# Shaping a nanobody against a Clostridium PRC-barrel protein

The target is a PRC-barrel domain protein from Clostridium, possibly a single domain of it: MQYSMYSINNIRMMEVIDINSGSKMGYIKDMKVDCEKYKIISVIIPIHKASWLSKVEAIEIPWENVKKIGVDVILVDAGNMDNKLPDA

The starting binder is a nanobody (VHH): QVQLVESGGGLVQAGGSLRLSCAASGIKGFIYAMAWYRQDPGKQRALVARIVTGGRTDYDDSVKGRFTISRDNAKNTVHLQMNSLKPEDTAVYYCNAYVLADQEDYWGQGTQVTVSS

Predicted structure:
């Protein structure tokens, strides 16, 4: 189980856990990719809070904040994300 | 035990400023958003300002340009800088935190802000 490569489909089936709180954050819905450098910029997890009446909420986690991709879980540092990527 | 503790309320003359602070403790999940709500006499509690992870903010139209919300994620603390206060801003102000894992809002006990003319 010492793989350094995972399919995107396999990653999307893994539960995302915040390392700071130890809490489940959900599953990756989407990814942003830099098409010039061919690199993953961030992963996107949906937020289910309809009462805010805005468009569908999602948290964007920069790729550098992904700390470990295990067998069944992805560990992220969600407490250090003040340096946000620009809205597109 | 979850606690949200507000501070910084009080009596101030119109045109003055106050800074509200709220510290959250005992939360065992990821705090996605923190917010300030206020309850006017005879009305339901209403959003004043919200800040989400990543820094996006939402403000009620009546406070835009006068109030600024900010958050210290490391300390689970949210602040509301209230400038150019009006008598209409008189209310009980409540701190709120939304935690992803619980899909629940947590509330403080409220702090009174009174703006005299």
């Amino acid at each position: 189980m010492q793989y350094s490569m995972y399919s995107i489909n396999n990653i999307r089936m893994m539960e995302v856990i915040d390392i700071n709180s130890g809490s489940k954050m959900g599953y990756i819905k989407d990814m942003k990719v830099d098409c010039e450098k061919y690199k993953i910029i961030s992963v996107i997890i949906p937020i289910h809070k309809a009462s805010w009446l805005s468009k569908v909420e999602a948290i964007e986690i920069p790729w550098e904040n992904v700390k470990k991709i295990g067998v069944d879980v992805i560990l992220v540092d969600a407490g250090n994300m003040d340096n946000k990527l620009p809205d597109a | 035990q979850v606690q949200l503790v507000e501070s910084g309320g009080g009596l101030v003359q119109a045109g003055g400023s106050l800074r509200l602070s709220c510290a959250a403790s005992g939360i065992k999940g990821f705090i996605y958003a923190m917010a300030w709500y206020r309850q006017d006499p005879g009305k339901q509690r209403a959003l004043v300002a919200r800040i989400v992870t990543g820094g996006r903010t939402d403000y009620d139209d009546s406070v835009k340009g006068r109030f600024t919300i900010s958050r210290d994620n490391a300390k689970n603390t949210v602040h509301l800088q209230m400038n150019s206060l009006k008598p209409e801003d008189t209310a009980v102000y409540y701190c709120n935190a939304y935690v992803l894992a619980d899909q629940e809002d947590y509330w403080g006990q409220g702090t009174q802000v009174t703006v005299s003319s």

At the outset, the nanobody has no well-defined position on the target. All structures and binding effects described here are computed rather than measured. Residues are numbered sequentially along each chain, not by an antibody scheme. Each step mutates the parent sequence, meaning the best binder so far.

## Step 1: A33V/L100T

A33 in the binder's CDR1 loop and L100 in CDR3 have no assignable contacts. With A33V/L100T, predicted affinity for the target falls. The variant also lacks a reliable pose, so contacts cannot explain the loss.

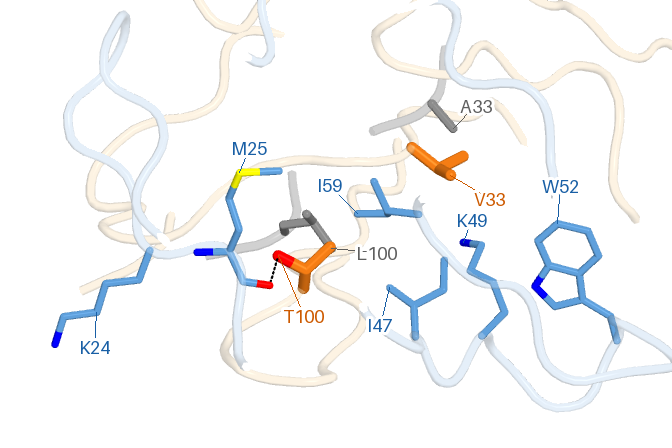
A33V/L100T near target M25, I47 and W52, with old side chains gray, new ones orange and target residues blue. Throughout, dashed lines are the polar contacts of just the one model drawn; the text counts only contacts that most of the models share.

## Step 2: Y98E

Y98 in CDR3, also without defined partners, becomes an acid. The Y98E variant's modelled grip is no tighter or looser than before. Its placement remains uncertain, and the parent sequence stands.

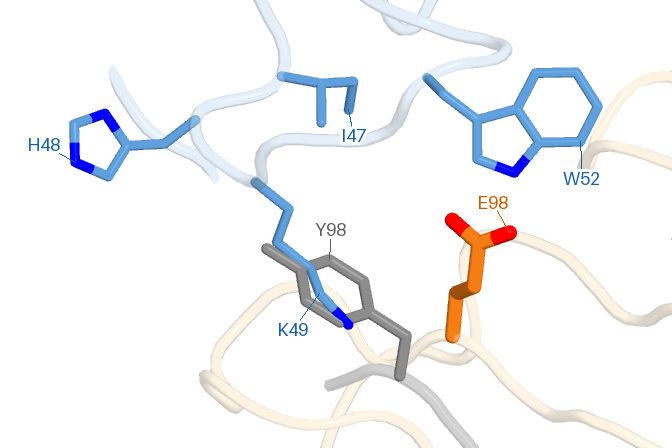
Y98E near target I47, H48, K49 and W52.

## Step 3: Y98F

The same tyrosine now loses only its hydroxyl. After Y98F, the binder is predicted to bind tighter, and the mutation is kept. A defined pose emerges, with F98 against target I47 and K49. A ring without a polar tip probably suits the isoleucine and the lysine's hydrocarbon stem.

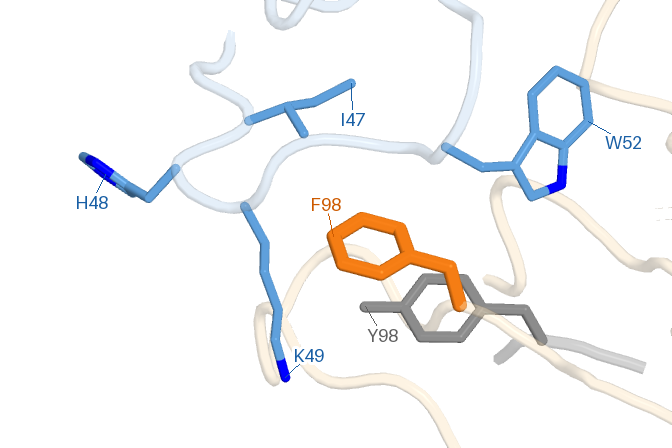
Y98F near target I47, H48, K49 and W52.

## Step 4: K28R/Y32W

In CDR1, K28 grazes target S23 and K24, while Y32 rests on target I47 and I59. Compared with the parent sequence, K28R/Y32W has equivalent computed binding and is set aside. The pose shifts: W32 also reaches target E57, but binder L100 leaves target I47, perhaps cancelling any benefit.

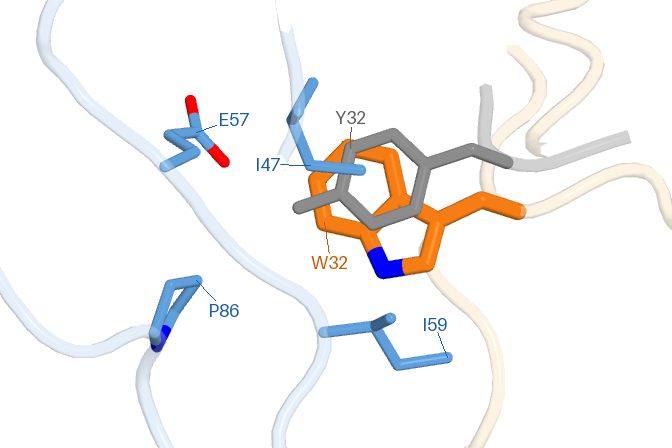
Y32W near target I47, E57 and I59.

## Step 5: F30N/R56H

F30 in CDR1 lies against target D18, S23, M25 and A78, and its backbone hydrogen-bonds to that of target K24. R56 in CDR2 brushes target S54. If the binder acquires F30N/R56H, the complex is expected to be far less stable. No reliable pose remains. Losing the ring's packing is a plausible cause, though R56H may contribute.

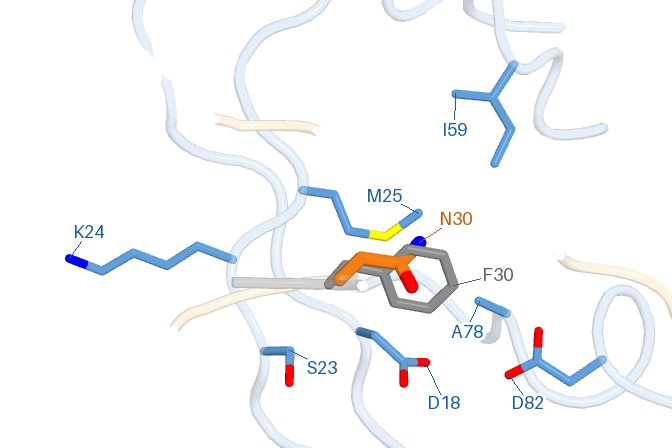
F30N, overlaid on the parent's pose, near target D18, S23, M25 and A78.

## Step 6: F30W

Here F30 becomes a larger aromatic on the same patch. With F30W, predicted affinity stays where it was, so the parent sequence is retained. W30 preserves the old contacts and adds target M81. Elsewhere the binder gains packing on target W52 and L53, while its F98 loses target K49. The site appears to accept extra bulk without rewarding it.

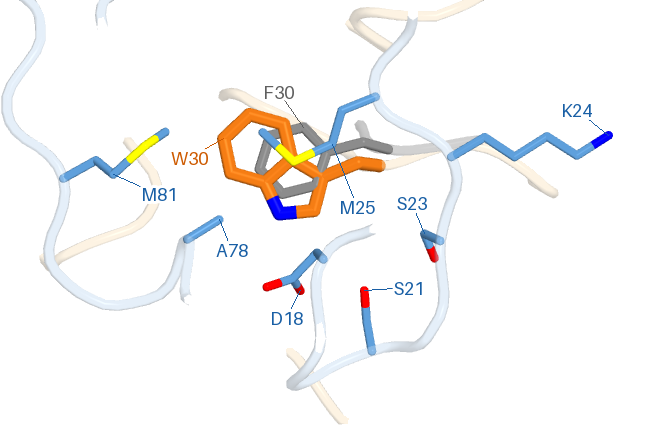
F30W near target D18, M25, A78 and M81.

## Step 7: R50Y/L100V

R50 in CDR2 leans on target W52, and binder L100 sits among target M25, I45, I47 and I59. The R50Y/L100V variant's modelled grip is looser than before, and its pose becomes uncertain. Valine may be too short for this hydrophobic cluster, but its effect cannot be separated from that of R50Y.

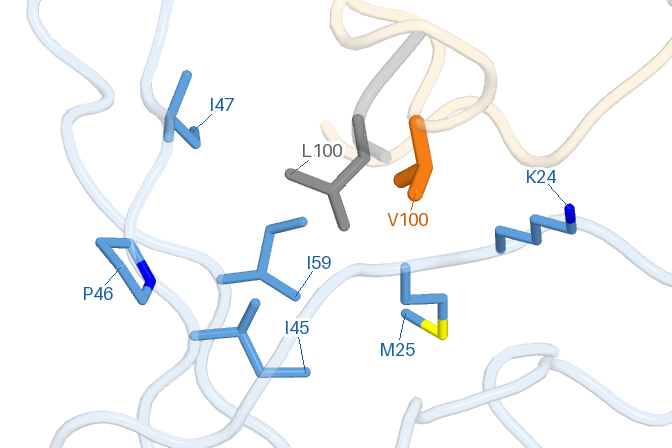
L100V near target M25, I45, I47 and I59.

## Step 8: F30Y/G54D

Binder F30 gains a hydroxyl on its patch around target M25, and G54 in CDR2, which skims target M81 and L85, becomes acidic. After F30Y/G54D, the binder is expected to bind as before, and neither mutation is kept. Y30 exchanges target S23 for I59, while D54 only grazes target M81 and D82. The preserved ring and backbone hydrogen bond may explain the tolerance.

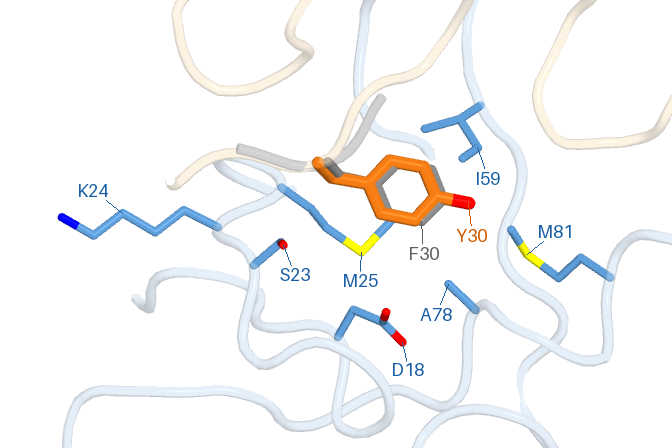
F30Y near target D18, M25, I59 and A78.

## Step 9: Q103D

Q103 in CDR3 hydrogen-bonds to the backbone of target P46 and H48 and lies against the histidine. Set against the parent sequence, Q103D has worse computed binding. The binder loses its defined placement. Aspartate is shorter and lacks glutamine's amide donor, so it probably cannot reproduce those bonds.

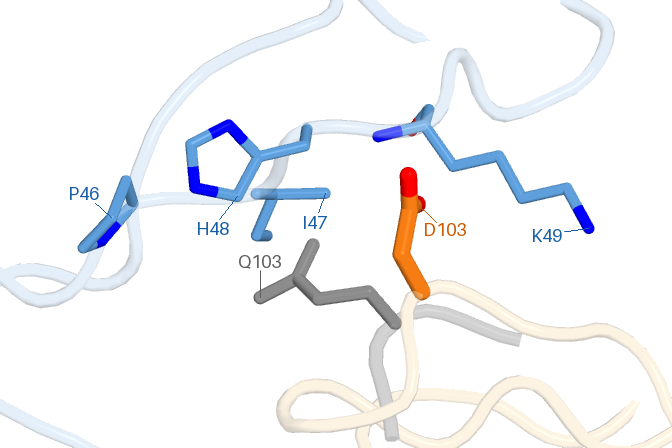
Q103D, overlaid on the parent's pose, near target P46, I47 and H48.

## Step 10: T53R/G55Q

In CDR2, T53 lightly touches target M81 and G55 has no steady partner. Should the binder acquire T53R/G55Q, the complex is predicted to be as stable as before, so the parent sequence stands. Both new side chains meet target D82, Q55 hydrogen-bonds to target N83, and binder Y32 to target E57. These polar contacts may only repay the cost of displacing water.

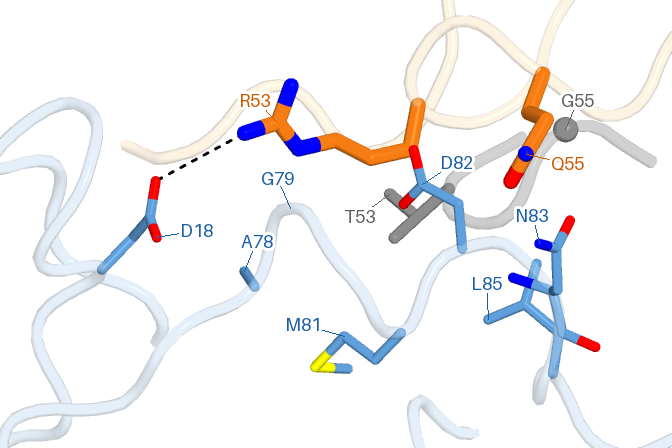
T53R/G55Q near target M81, D82 and N83.

## Step 11: K28T/D105E

Binder K28 grazes target S23 and K24, and D105 in CDR3 just reaches target K49. With K28T/D105E, predicted affinity rises, and both mutations are carried forward. In a shifted pose, E105 hydrogen-bonds to target S51, T28 keeps the same light contacts, and binder F98 leaves target K49. Glutamate's longer reach may help, although neither mutation is tested alone.

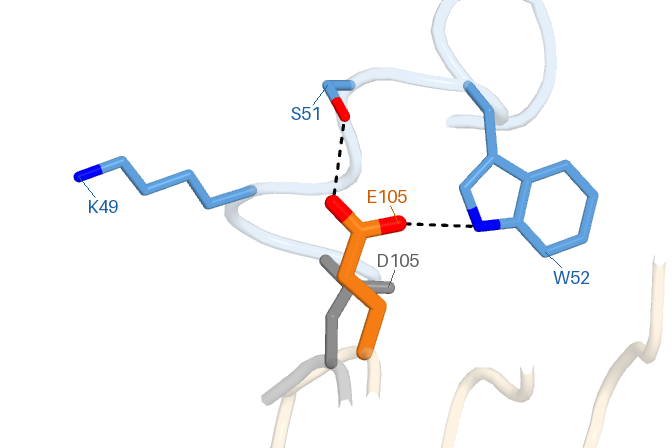
D105E near target K49, S51 and W52.

## Step 12: A101S/Q103F

In CDR3, A101 nestles against target K24 and M25, while Q103 bonds to the target backbone at P46 and H48. The A101S/Q103F variant's modelled grip is far looser than before, with no dependable pose. Phenylalanine cannot form the amide's hydrogen bonds, and serine brings a hydroxyl toward the target methionine. Either could be costly.

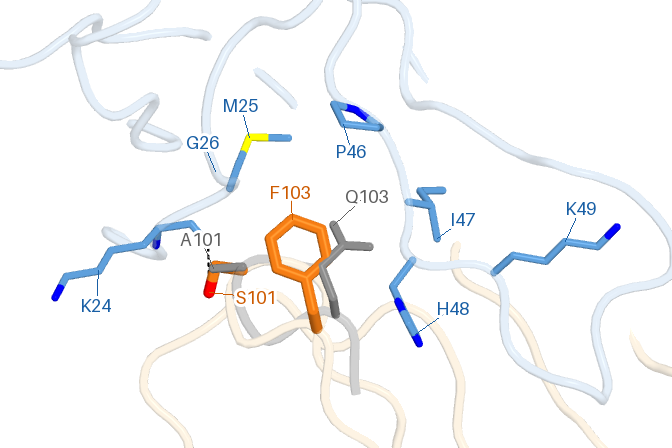
A101S/Q103F near target K24, M25, P46 and H48.

## Step 13: F30I/N96F

Binder F30 still covers target D18, S23, M25 and A78, and N96 in CDR3 brushes target W52. After F30I/N96F, the binder is predicted to bind much more loosely. It can no longer be placed reliably. Branched isoleucine may substitute poorly for a flat ring, or F96 may crowd its surroundings.

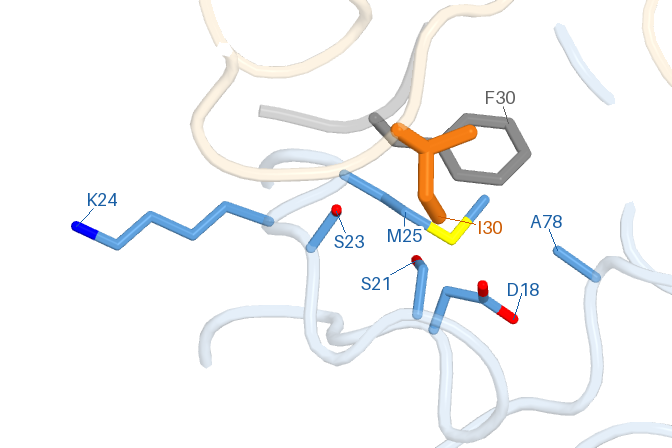
F30I, overlaid on the parent's pose, near target D18, S23, M25 and A78.

## Step 14: D58K

D58 in CDR2 makes no lasting target contact, and lysine reverses its charge. Compared with the parent sequence, D58K has better computed binding and is kept. Binder K58 and V52 now meet target A88, while binder T53 packs against target L85 and binder R56 hydrogen-bonds to that leucine's backbone. The reversal plausibly helps CDR2 engage the target's C-terminal tail, which carries acidic D82 and D87.

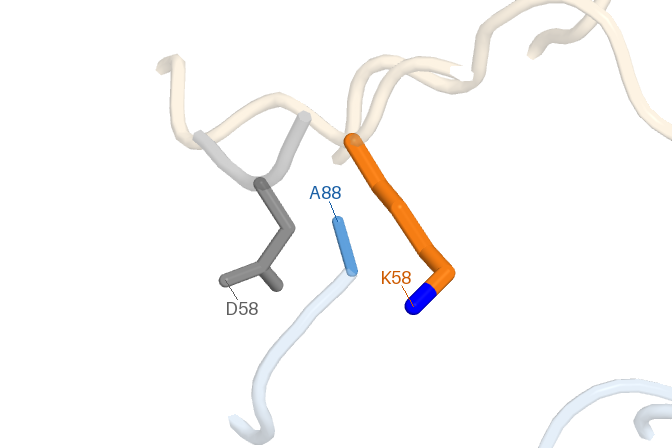
D58K near target A88.

## Step 15: F30Y/Y32F

Binder F30 occupies its usual patch, while binder Y32 contacts target I47, W52 and I59 and hydrogen-bonds to the backbone of target P86. If the binder acquires F30Y/Y32F, the complex is expected to be more stable, and both mutations join the parent sequence. Y30 keeps the same partners. F32 retains its packing and trades the hydrogen bond for packing against target P86. These nonpolar neighbors may prefer phenylalanine, but the gain belongs to the pair.

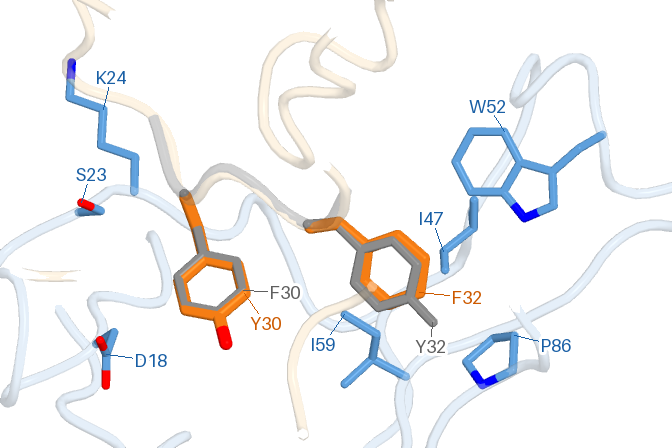
F30Y/Y32F near target D18, S23, I47, W52, I59 and P86.

## Step 16: T57I

T57 in CDR2 makes only glancing contact with target A88. With T57I, predicted affinity is unchanged, and threonine stays. I57 touches that alanine just as lightly, suggesting a peripheral position.

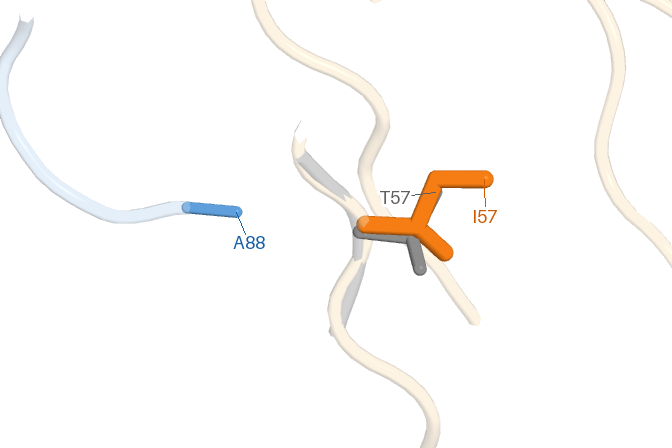
T57I near target A88.

## Step 17: V52L

V52 in CDR2 rests on target A88. The V52L variant's modelled grip is looser than before. L52 meets target D82 instead, as do new hydrogen bonds from the backbone of binder G54 and G55. Binder F32 moves from target P86 to L85, and binder T53 loses that leucine. The larger side chain seems to push the tail into a less favorable arrangement.

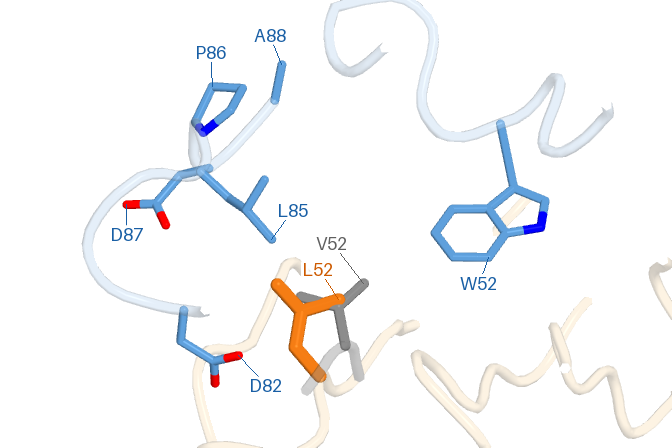
V52L near target D82, L85, P86 and A88.

## Step 18: Y30V/R56G

Binder Y30 lies on target D18, S23, M25 and A78, and binder R56 now forms a salt bridge with target D87. After Y30V/R56G, the binder is expected to bind far more loosely. Its pose is unresolved. The ring and the charge disappear together, and either loss could be responsible.

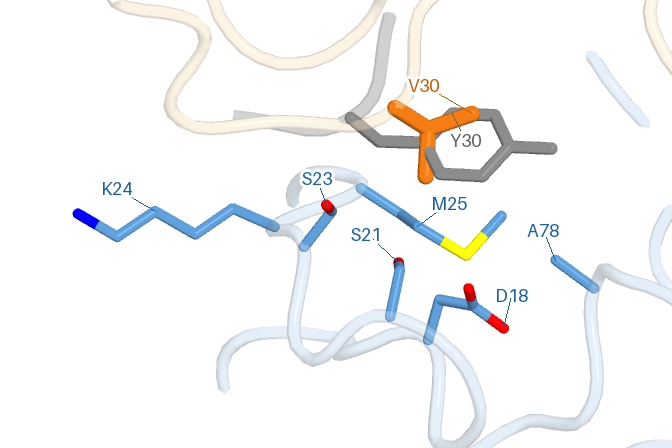
Y30V near target D18, S23, M25 and A78.

## Step 19: L100M

Binder L100 fits against target M25, I45 and I59. Set against the parent sequence, L100M has worse computed binding. M100 keeps those partners and adds target I47, so the contacts do not explain the loss. Methionine's greater flexibility may make it costlier to hold in place.

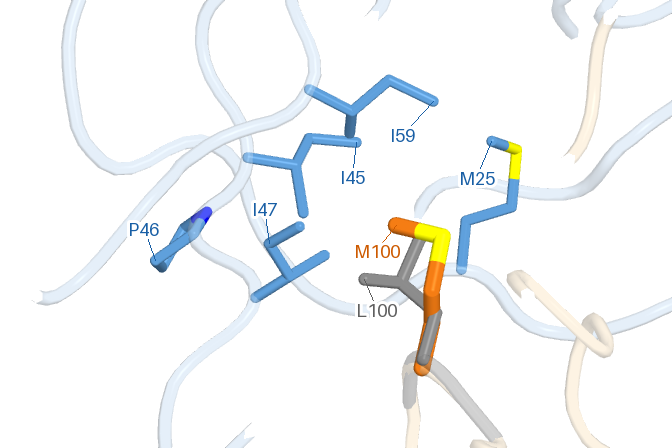
L100M near target M25, I45, I47 and I59.

## The resulting design

The best design overall comes from step 15 and carries K28T/F30Y/Y32F/D58K/Y98F/D105E: QVQLVESGGGLVQAGGSLRLSCAASGITGYIFAMAWYRQDPGKQRALVARIVTGGRTKYDDSVKGRFTISRDNAKNTVHLQMNSLKPEDTAVYYCNAFVLADQEEYWGQGTQVTVSS

Its predicted binding is far better than that of the starting design, and its interface is modelled with moderate confidence.

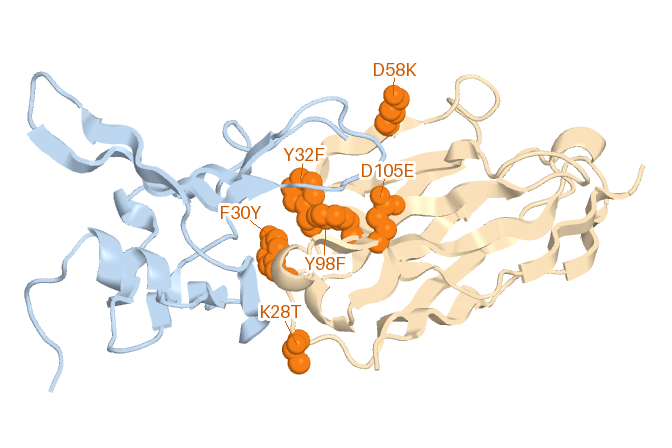
The final complex, with the target pale blue, the binder pale orange and side chains that differ from the start as orange spheres.

## What this target wants

The predictions favor nonpolar side chains on the target's hydrophobic surface. Binder F32 and F98 both meet target I47 and W52, and binder L100 fits target M25, I45 and I59, with the small A101 alongside. Phenylalanine is preferred to tyrosine or glutamate at binder position 98, and leucine to methionine at 100. Position 30 accepts phenylalanine, tyrosine or tryptophan. Every variant without a ring there fares far worse, although each carries a second mutation.

Around this core, the favored design makes specific polar contacts. Its CDR1 backbone pairs with target K24, its Q103 bonds to the backbone of target P46 and H48, and its E105 reaches target S51. Toward the target's acidic tail, the models favor a positive CDR2, with lysine at 58, R56 paired with target D87, and a compact valine at 52.

The predictions argue against removing the ring at binder position 30, replacing Q103 or L100, or enlarging V52. They also caution against trusting added contacts alone, since several variants gain them with no improvement in predicted binding.